The starting design is an 89-residue minibinder that lays two helices against its target, a bacterial SnoaL-like domain-containing protein.

Target sequence: MEAVNKQLLRHVYGEISKGNVQPLLDSLADDVEWTIIGSTALSGTSRGKQEVIDKLLKPIRARLADGPIVFQPERFIAEGEYVVMQAKGRATALSGKPYNNTYCIVCRIVDGKVKEMIDYVDTELITTALGA

Starting design: SEEEKRQIKGVNRYLLHKASAMTDENMSEKEKEKRFNSIKSFVKDLHKEGIDLTSVYDDDPEEKEFMKEFLKLLLSGQKDKLIELMKKR

Co-folded model of the target and the binder:
Amino acid sequence: MEAVNKQLLRHVYGEISKGNVQPLLDSLADDVEWTIIGSTALSGTSRGKQEVIDKLLKPIRARLADGPIVFQPERFIAEGEYVVMQAKGRATALSGKPYNNTYCIVCRIVDGKVKEMIDYVDTELITTALGA
Amino acid sequence: SEEEKRQIKGVNRYLLHKASAMTDENMSEKEKEKRFNSIKSFVKDLHKEGIDLTSVYDDDPEEKEFMKEFLKLLLSGQKDKLIELMKKR
Repeated sequence: MEAVNKQLLRHVYGEISKGNVQPLLDSLADDVEWTIIGSTALSGTSRGKQEVIDKLLKPIRARLADGPIVFQPERFIAEGEYVVMQAKGRATALSGKPYNNTYCIVCRIVDGKVKEMIDYVDTELITTALGA
Repeated sequence: SEEEKRQIKGVNRYLLHKASAMTDENMSEKEKEKRFNSIKSFVKDLHKEGIDLTSVYDDDPEEKEFMKEFLKLLLSGQKDKLIELMKKR
């Protein structure tokens, strides 16, 4: 019965898709760790809310042309504190090239706060579309 | 179940934390309105999923009544009254 945490993550990404990041920011624990896999310029682990903002969220936004990434969730899987979201993203890079990544996001939610987040994504697309 | 109750309590903490931020005098009216509407939308979605946010307070009548009033004000669009409620906490 992990349906409640799934709904929190669904809400957060639904709001991101509308251009509203505040629900995401409000959901982050002060000591959150957020990892993008791979070895691209955007890859690595940001620790703490301010570092997530400065080293992950802002750099990604700066590489997009026409608004937020619009997430289309396809499946949620939950066990204990963990929620996994599979989703497709739609966005346009500054070059005009499509940035339509595929996401498997592993999230740990404790007491209504996101403590850990790992983005398993197409890292080649990060490089080719976003120049990272 | 105890897992279900724990997750409902967590989401309630998230909701109340977001709402309490609206008591900040330095937050613009535009930001308060955006936050209120976002919380309202989330609660509506939880209700569509059949989630009873007050179910975890059967042993705490005061908190149950507080949460009922919170949801009532939220879902009826009474932002200013919701802010006043949060100030009493």

The binder meets mainly the target's N-terminal helices and nearby loops. On binder helix 1, E4, Q7 and V11 gather around the target's first few residues, while Y14 lies against target L8, D26 and S27. On binder helix 2, F42 covers target Q7, L8 and H11, and S38 hydrogen-bonds to that histidine. Binder K18 and R35, one from each helix, form salt bridges with target D26.

Nothing here has been measured: all structures and outcomes are computational predictions. Each design is compared with the parent sequence, meaning the best one found up to that point.

## Design 1: E3L

E3L, near the start of helix 1, is predicted to boost binding. The glutamate only grazes target G80, whereas the leucine settles against it. Glycine leaves its backbone exposed, and a nonpolar side chain may cover it more comfortably than a carboxylate does, especially with target E81 next door.

Neighbouring contacts shift too. Binder I8 now meets target V4, while binder Q7 loses touch with V4 and gives up its hydrogen bond to the backbone of target N5. Binder E49 comes close to the like-charged target E2. This design becomes the parent sequence.

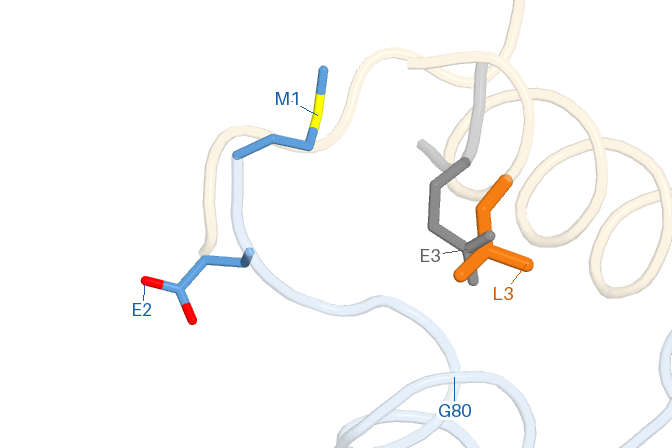
E3L with target M1, E2 and G80, showing the old side chain in gray, the new one in orange and target residues in blue. The close-ups each come from a single predicted structure, whose polar contacts are dashed; some don't hold up in repeat predictions, and the text doesn't count them.

## Design 2: F42Q

Predicted binding falls sharply with F42Q in helix 2. The phenylalanine spans target Q7, L8 and H11, and with glutamine in its place the model finds no reliable arrangement of the two proteins. A flexible, polar amide is probably a poor replacement for a broad ring that shields a leucine from water. The parent sequence keeps F42.

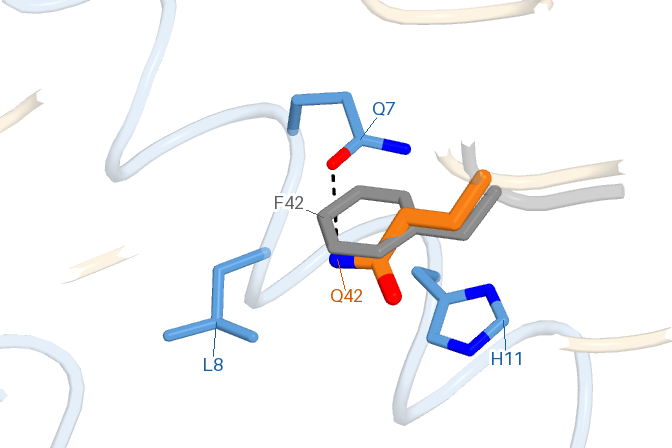
F42Q with target Q7, L8 and H11.

## Design 3: Q7E

Q7E, in helix 1, is predicted to diminish binding. The binder's glutamine rests against target N5 and hydrogen-bonds to the backbone of target G80. Glutamate instead contacts target V4 and N5, bonding to both backbones and to the N5 side chain, but the link to G80 is gone.

Glutamine's amide can donate a hydrogen bond to a backbone carbonyl, which a charged glutamate cannot do. That loss, or the cost of partly burying a charge, may outweigh the new bonds. Q7 is retained.

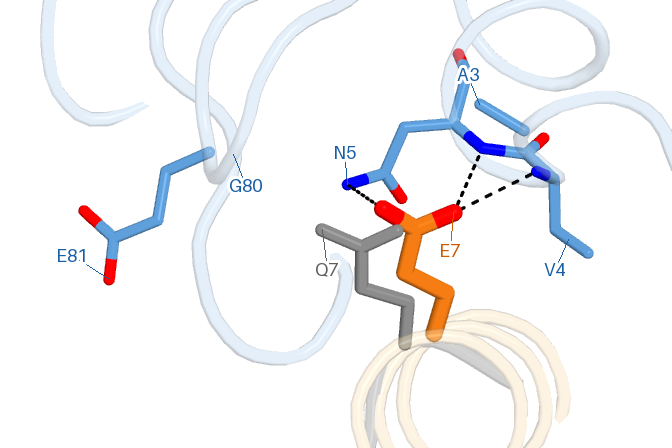
Q7E with target A3, V4, N5, G80 and E81.

## Design 4: R6V+F42S

Together, R6V in helix 1 and F42S in helix 2 are predicted to diminish binding greatly. In the parent sequence, R6 only brushes target D111, while F42 covers target Q7, L8 and H11. The variant has no dependable binding position from which to read new contacts. Given design 2, replacing the ring with a small, polar serine is the likelier cause, although R6V is not tested alone. Neither substitution is kept.

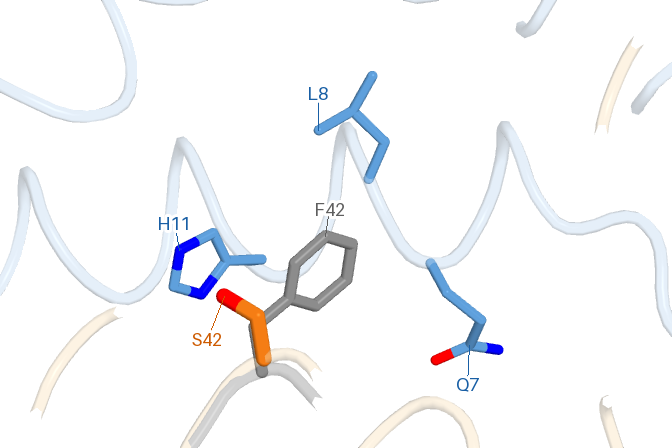
F42S with target Q7, L8 and H11, with the variant laid onto the parent sequence's pose.

## Design 5: E49D

Shortening a helix 2 side chain with E49D is expected to diminish binding. Glutamate lies against target Q7, whereas aspartate hydrogen-bonds to it, and both sit near the negative charge of target E2. The substitution thus gives up packing without relieving the repulsion. Aspartate is also less favorable within a helix, which may add to the cost. E49 stays.

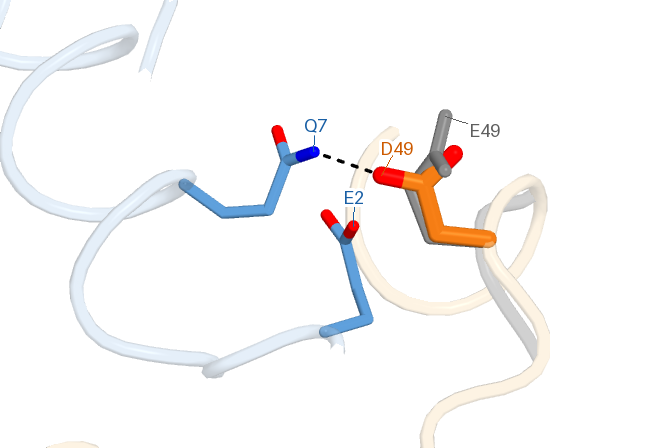
E49D with target E2 and Q7.

## Design 6: K34H

With K34H in helix 2, modelled binding is diminished. Lysine and histidine both rest against N20 in a target loop, so the contacts do not explain the difference. Histidine is shorter, stiffer and mostly uncharged, and any of these properties could matter. The parent sequence is unchanged.

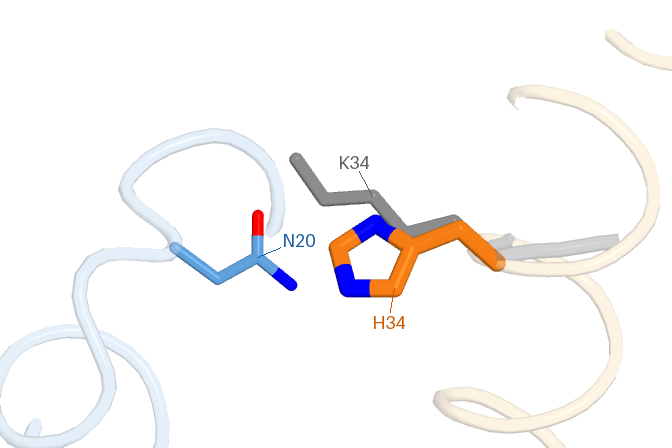
K34H with target N20.

## Design 7: Y14R

Y14R, in helix 1, brings a steep drop in predicted binding. Tyrosine fits against target L8, D26 and S27 and hydrogen-bonds to the backbone of target P23. With arginine, the model cannot place the binder with confidence. Although a positive charge might seem a good match for D26, the site appears to need the flat ring that also covers L8. Y14 is retained.

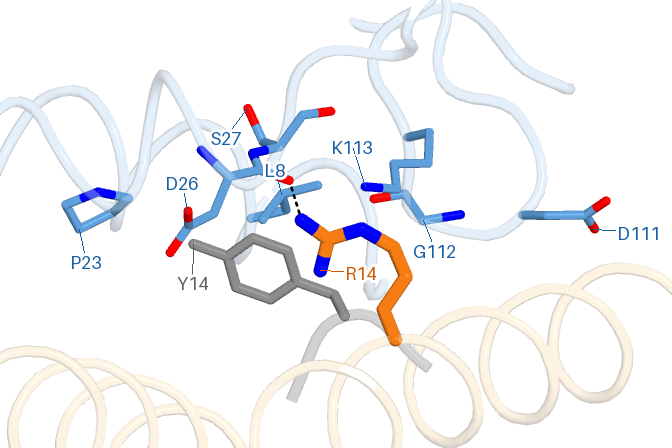
Y14R with target L8, P23, D26, S27, D111, G112 and K113.

## Design 8: L3F

L3F, at the helix 1 position changed earlier, is predicted to diminish binding substantially. Leucine touches only target G80, while phenylalanine also reaches target E2 and E81. Binder Q7 regains its contacts with target V4 and the N5 backbone, binder I8 loses V4, and binder E49 moves away from target E2.

Much of the rearrangement seen in design 1 is therefore reversed. A bulky ring between acidic residues may fit poorly enough to shift the helix, despite touching more of the target. L3 remains.

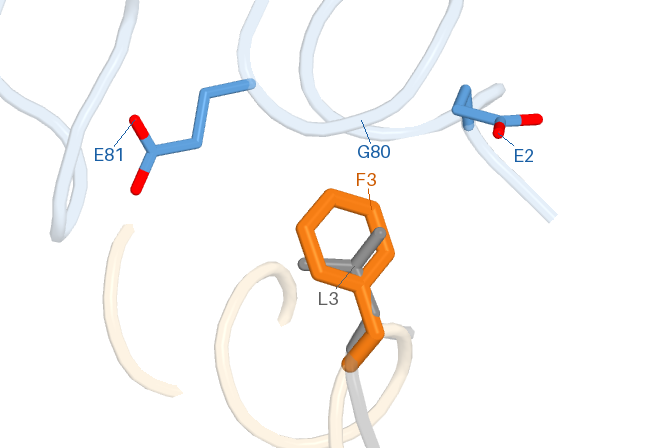
L3F with target E2, G80 and E81.

## Design 9: K18E+L46Y

Combining K18E in helix 1 with L46Y in helix 2 diminishes predicted binding severely. In the parent sequence, K18 forms a salt bridge with target D26 and L46 lies against target Q7. The variant yields no trustworthy complex. Glutamate would face D26 with a like charge, and tyrosine might crowd the space that leucine fills, but their effects cannot be separated. Both are discarded.

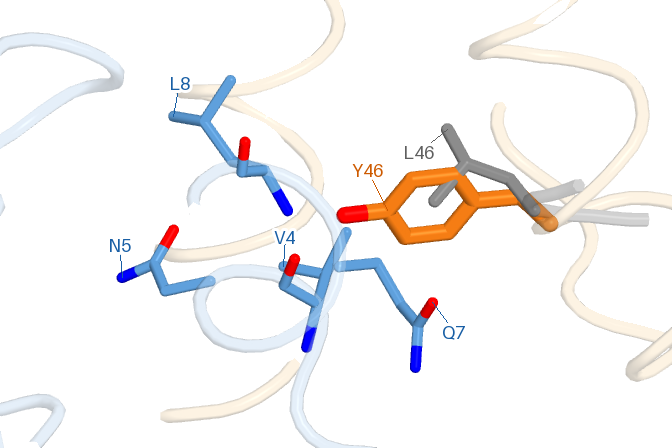
L46Y with target V4, N5, Q7 and L8, with the variant laid onto the parent sequence's pose.

## Design 10: R13N

R13N, in helix 1, leaves predicted binding essentially unchanged. The arginine, which hydrogen-bonds to the backbone of target D111 in the starting design, only skims that residue in the parent sequence. Asparagine makes no lasting contact, and binder E49 is no longer close to target E2. Position 13 seems to contribute little, and with no clear gain, R13 stays.

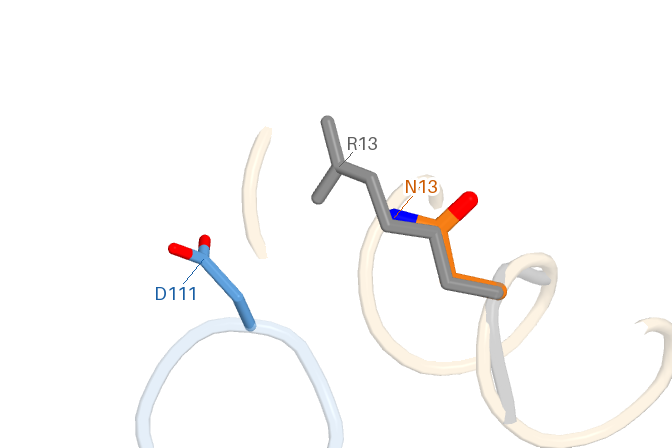
R13N with target D111.

## Design 11: V11Y

The helix 1 substitution V11Y is predicted to diminish binding drastically. Binder V11 nestles against target V4, a close meeting of small nonpolar groups. With tyrosine, the binder's placement becomes uncertain. The likely reason is that the larger side chain has too little room and holds the helices apart. V11 is kept.

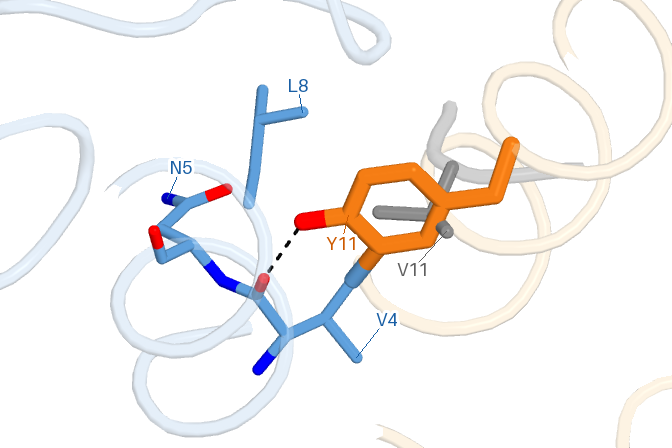
V11Y with target V4, N5 and L8.

## Design 12: L15I+H17F

L15I+H17F, both in helix 1, is predicted to boost binding. Neither leucine nor isoleucine at position 15 has a persistent contact with the target. At position 17, histidine makes only glancing contact with target K113, whereas phenylalanine lies against target D26.

The ring plausibly extends the surface covered by neighbouring binder Y14. However, I15 could also help by changing how the binder's own helices fit together, so neither substitution can be credited alone. Both enter the parent sequence.

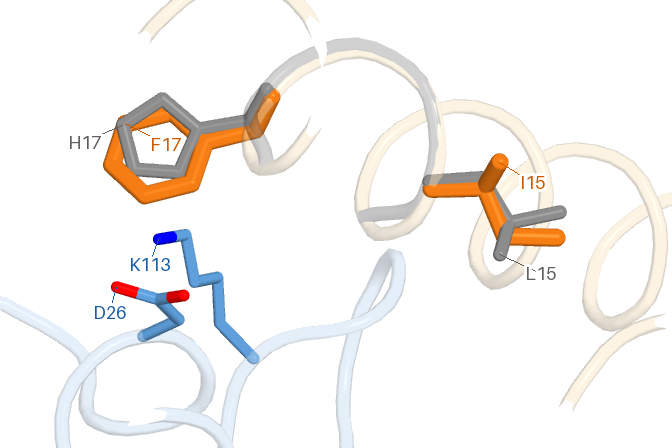
L15I+H17F with target D26 and K113.

## Design 13: K18S

K18S, in helix 1, gives a boost in predicted binding. Lysine's packing and salt bridge with target D26 are replaced by a hydrogen bond from serine to the same residue. On binder helix 2, R35 picks up contact with target Q22 and S38 gains a hydrogen bond to target E15. Binder Y14 loses its bond to the backbone of target P23.

Binder R35 already pairs with the charge on D26, so a small, neutral hydrogen-bond donor may suffice here and let helix 2 settle more closely. S18 is carried forward.

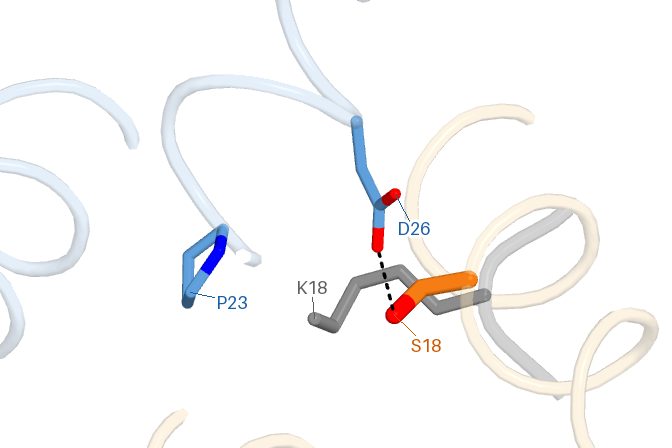
K18S with target P23 and D26.

## Design 14: L3I+E4R

Predicted binding holds about level with L3I+E4R, at the start of helix 1. By now L3 only lightly touches target G80, and isoleucine makes no steady contact. Arginine keeps the glutamate's contact with target M1 and also reaches target V4. Binder Q7 gains contact with V4 and hydrogen bonds to the backbones of target V4 and N5.

The substitutions may each matter little, or they may offset one another. The parent sequence keeps L3 and E4.

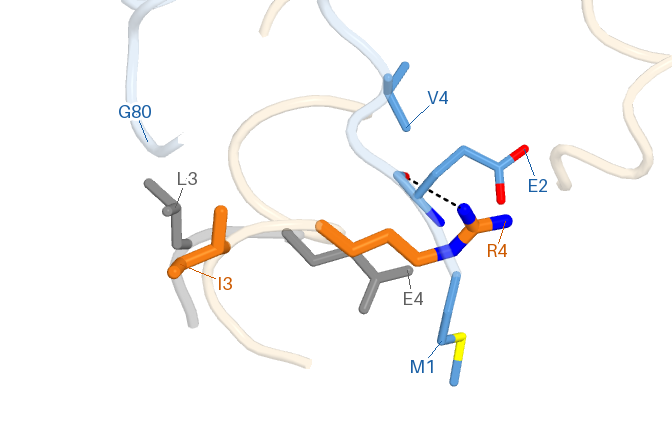
L3I+E4R with target M1, E2, V4 and G80.

## Design 15: Y14M

Y14M, in helix 1, is predicted to diminish binding. Tyrosine's contacts with target L8, D26 and S27 disappear, and methionine touches target G112 instead. Unlike the arginine variant, this one still has a defined position on the target. Together, the two results suggest that neither a charged nor a nonpolar flexible chain reproduces the fit of the ring. Y14 stays.

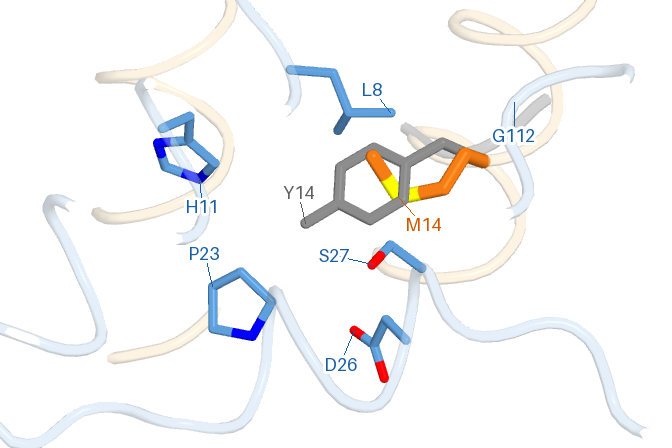
Y14M with target L8, H11, P23, D26, S27 and G112.

## Design 16: E4D

E4D, in helix 1, makes no appreciable difference to predicted binding. Aspartate rests against target M1 just as glutamate does. Since arginine is also accommodated here alongside L3I, this contact at the target's chain end seems undemanding about length and perhaps charge. E4 is retained.

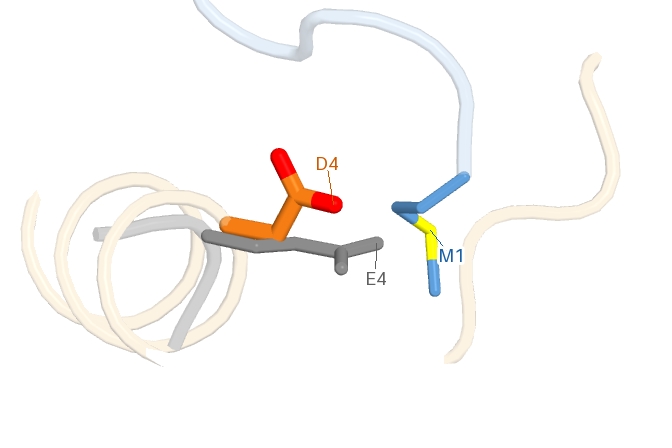
E4D with target M1.

## Design 17: R35T+S38I

The helix 2 pair R35T+S38I is expected to diminish binding heavily. Threonine loses the arginine's salt bridge with target D26 and its contact with target Q22. Isoleucine lies against target E15 but cannot make the serine's hydrogen bonds to target H11 and E15. Elsewhere, binder Y14 touches and hydrogen-bonds to H11, binder I51 meets target A3, and binder K34 loses target N20.

The new contacts apparently cannot replace the polar network, though each substitution's share of the loss is unknown. Neither is adopted.

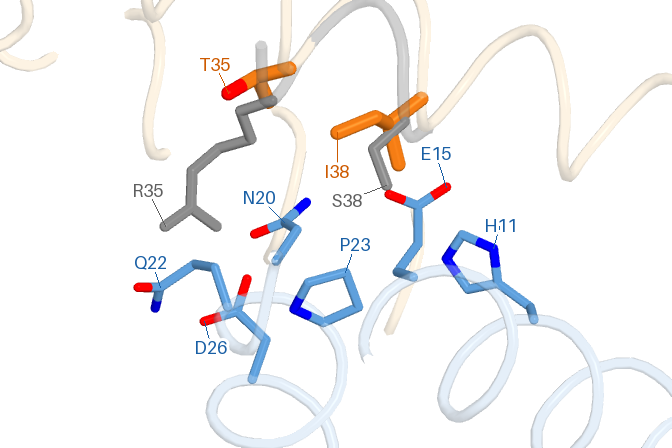
R35T+S38I with target H11, E15, N20, Q22, P23 and D26.

## What the target favors

The best design overall is design 13, which carries E3L+L15I+H17F+K18S and is predicted to bind far better than the starting design.

Final sequence: SELEKRQIKGVNRYILFSASAMTDENMSEKEKEKRFNSIKSFVKDLHKEGIDLTSVYDDDPEEKEFMKEFLKLLLSGQKDKLIELMKKR

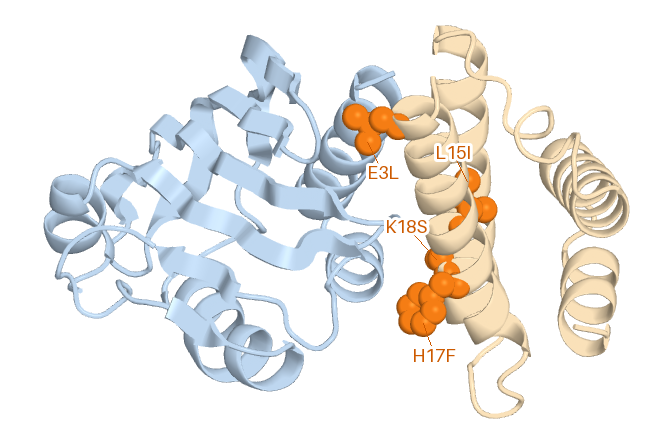
The final complex, with the target in pale blue, the binder in pale orange and side chains that differ from the start as orange spheres.

The predictions favor a nonpolar core with aromatic rings at binder positions 14 and 42, both touching target L8, and a small side chain at position 11 against target V4. Binder I8 and I51 also meet V4, and L46 lies against target Q7. Near target G80, leucine is preferred to glutamate or phenylalanine at binder position 3, and glutamine to glutamate at position 7.

Around target D26, the favored arrangement combines a salt bridge from binder R35, a hydrogen bond from S18 and the ring of F17, the last tested only together with I15. Binder S38 supplies a small hydroxyl group for target H11 and E15. The longer K34 and E49 fare better than histidine and aspartate, while positions 4 and 13 appear tolerant.

The predictions argue against removing either core ring, adding an aromatic ring at position 3 or 11, or stripping out the polar contacts of R35 and S38 together. An acid at position 18, facing target D26, is also suspect, though it was tried only alongside L46Y. Throughout, additional contacts count for less than side chains whose size and chemistry suit their sites.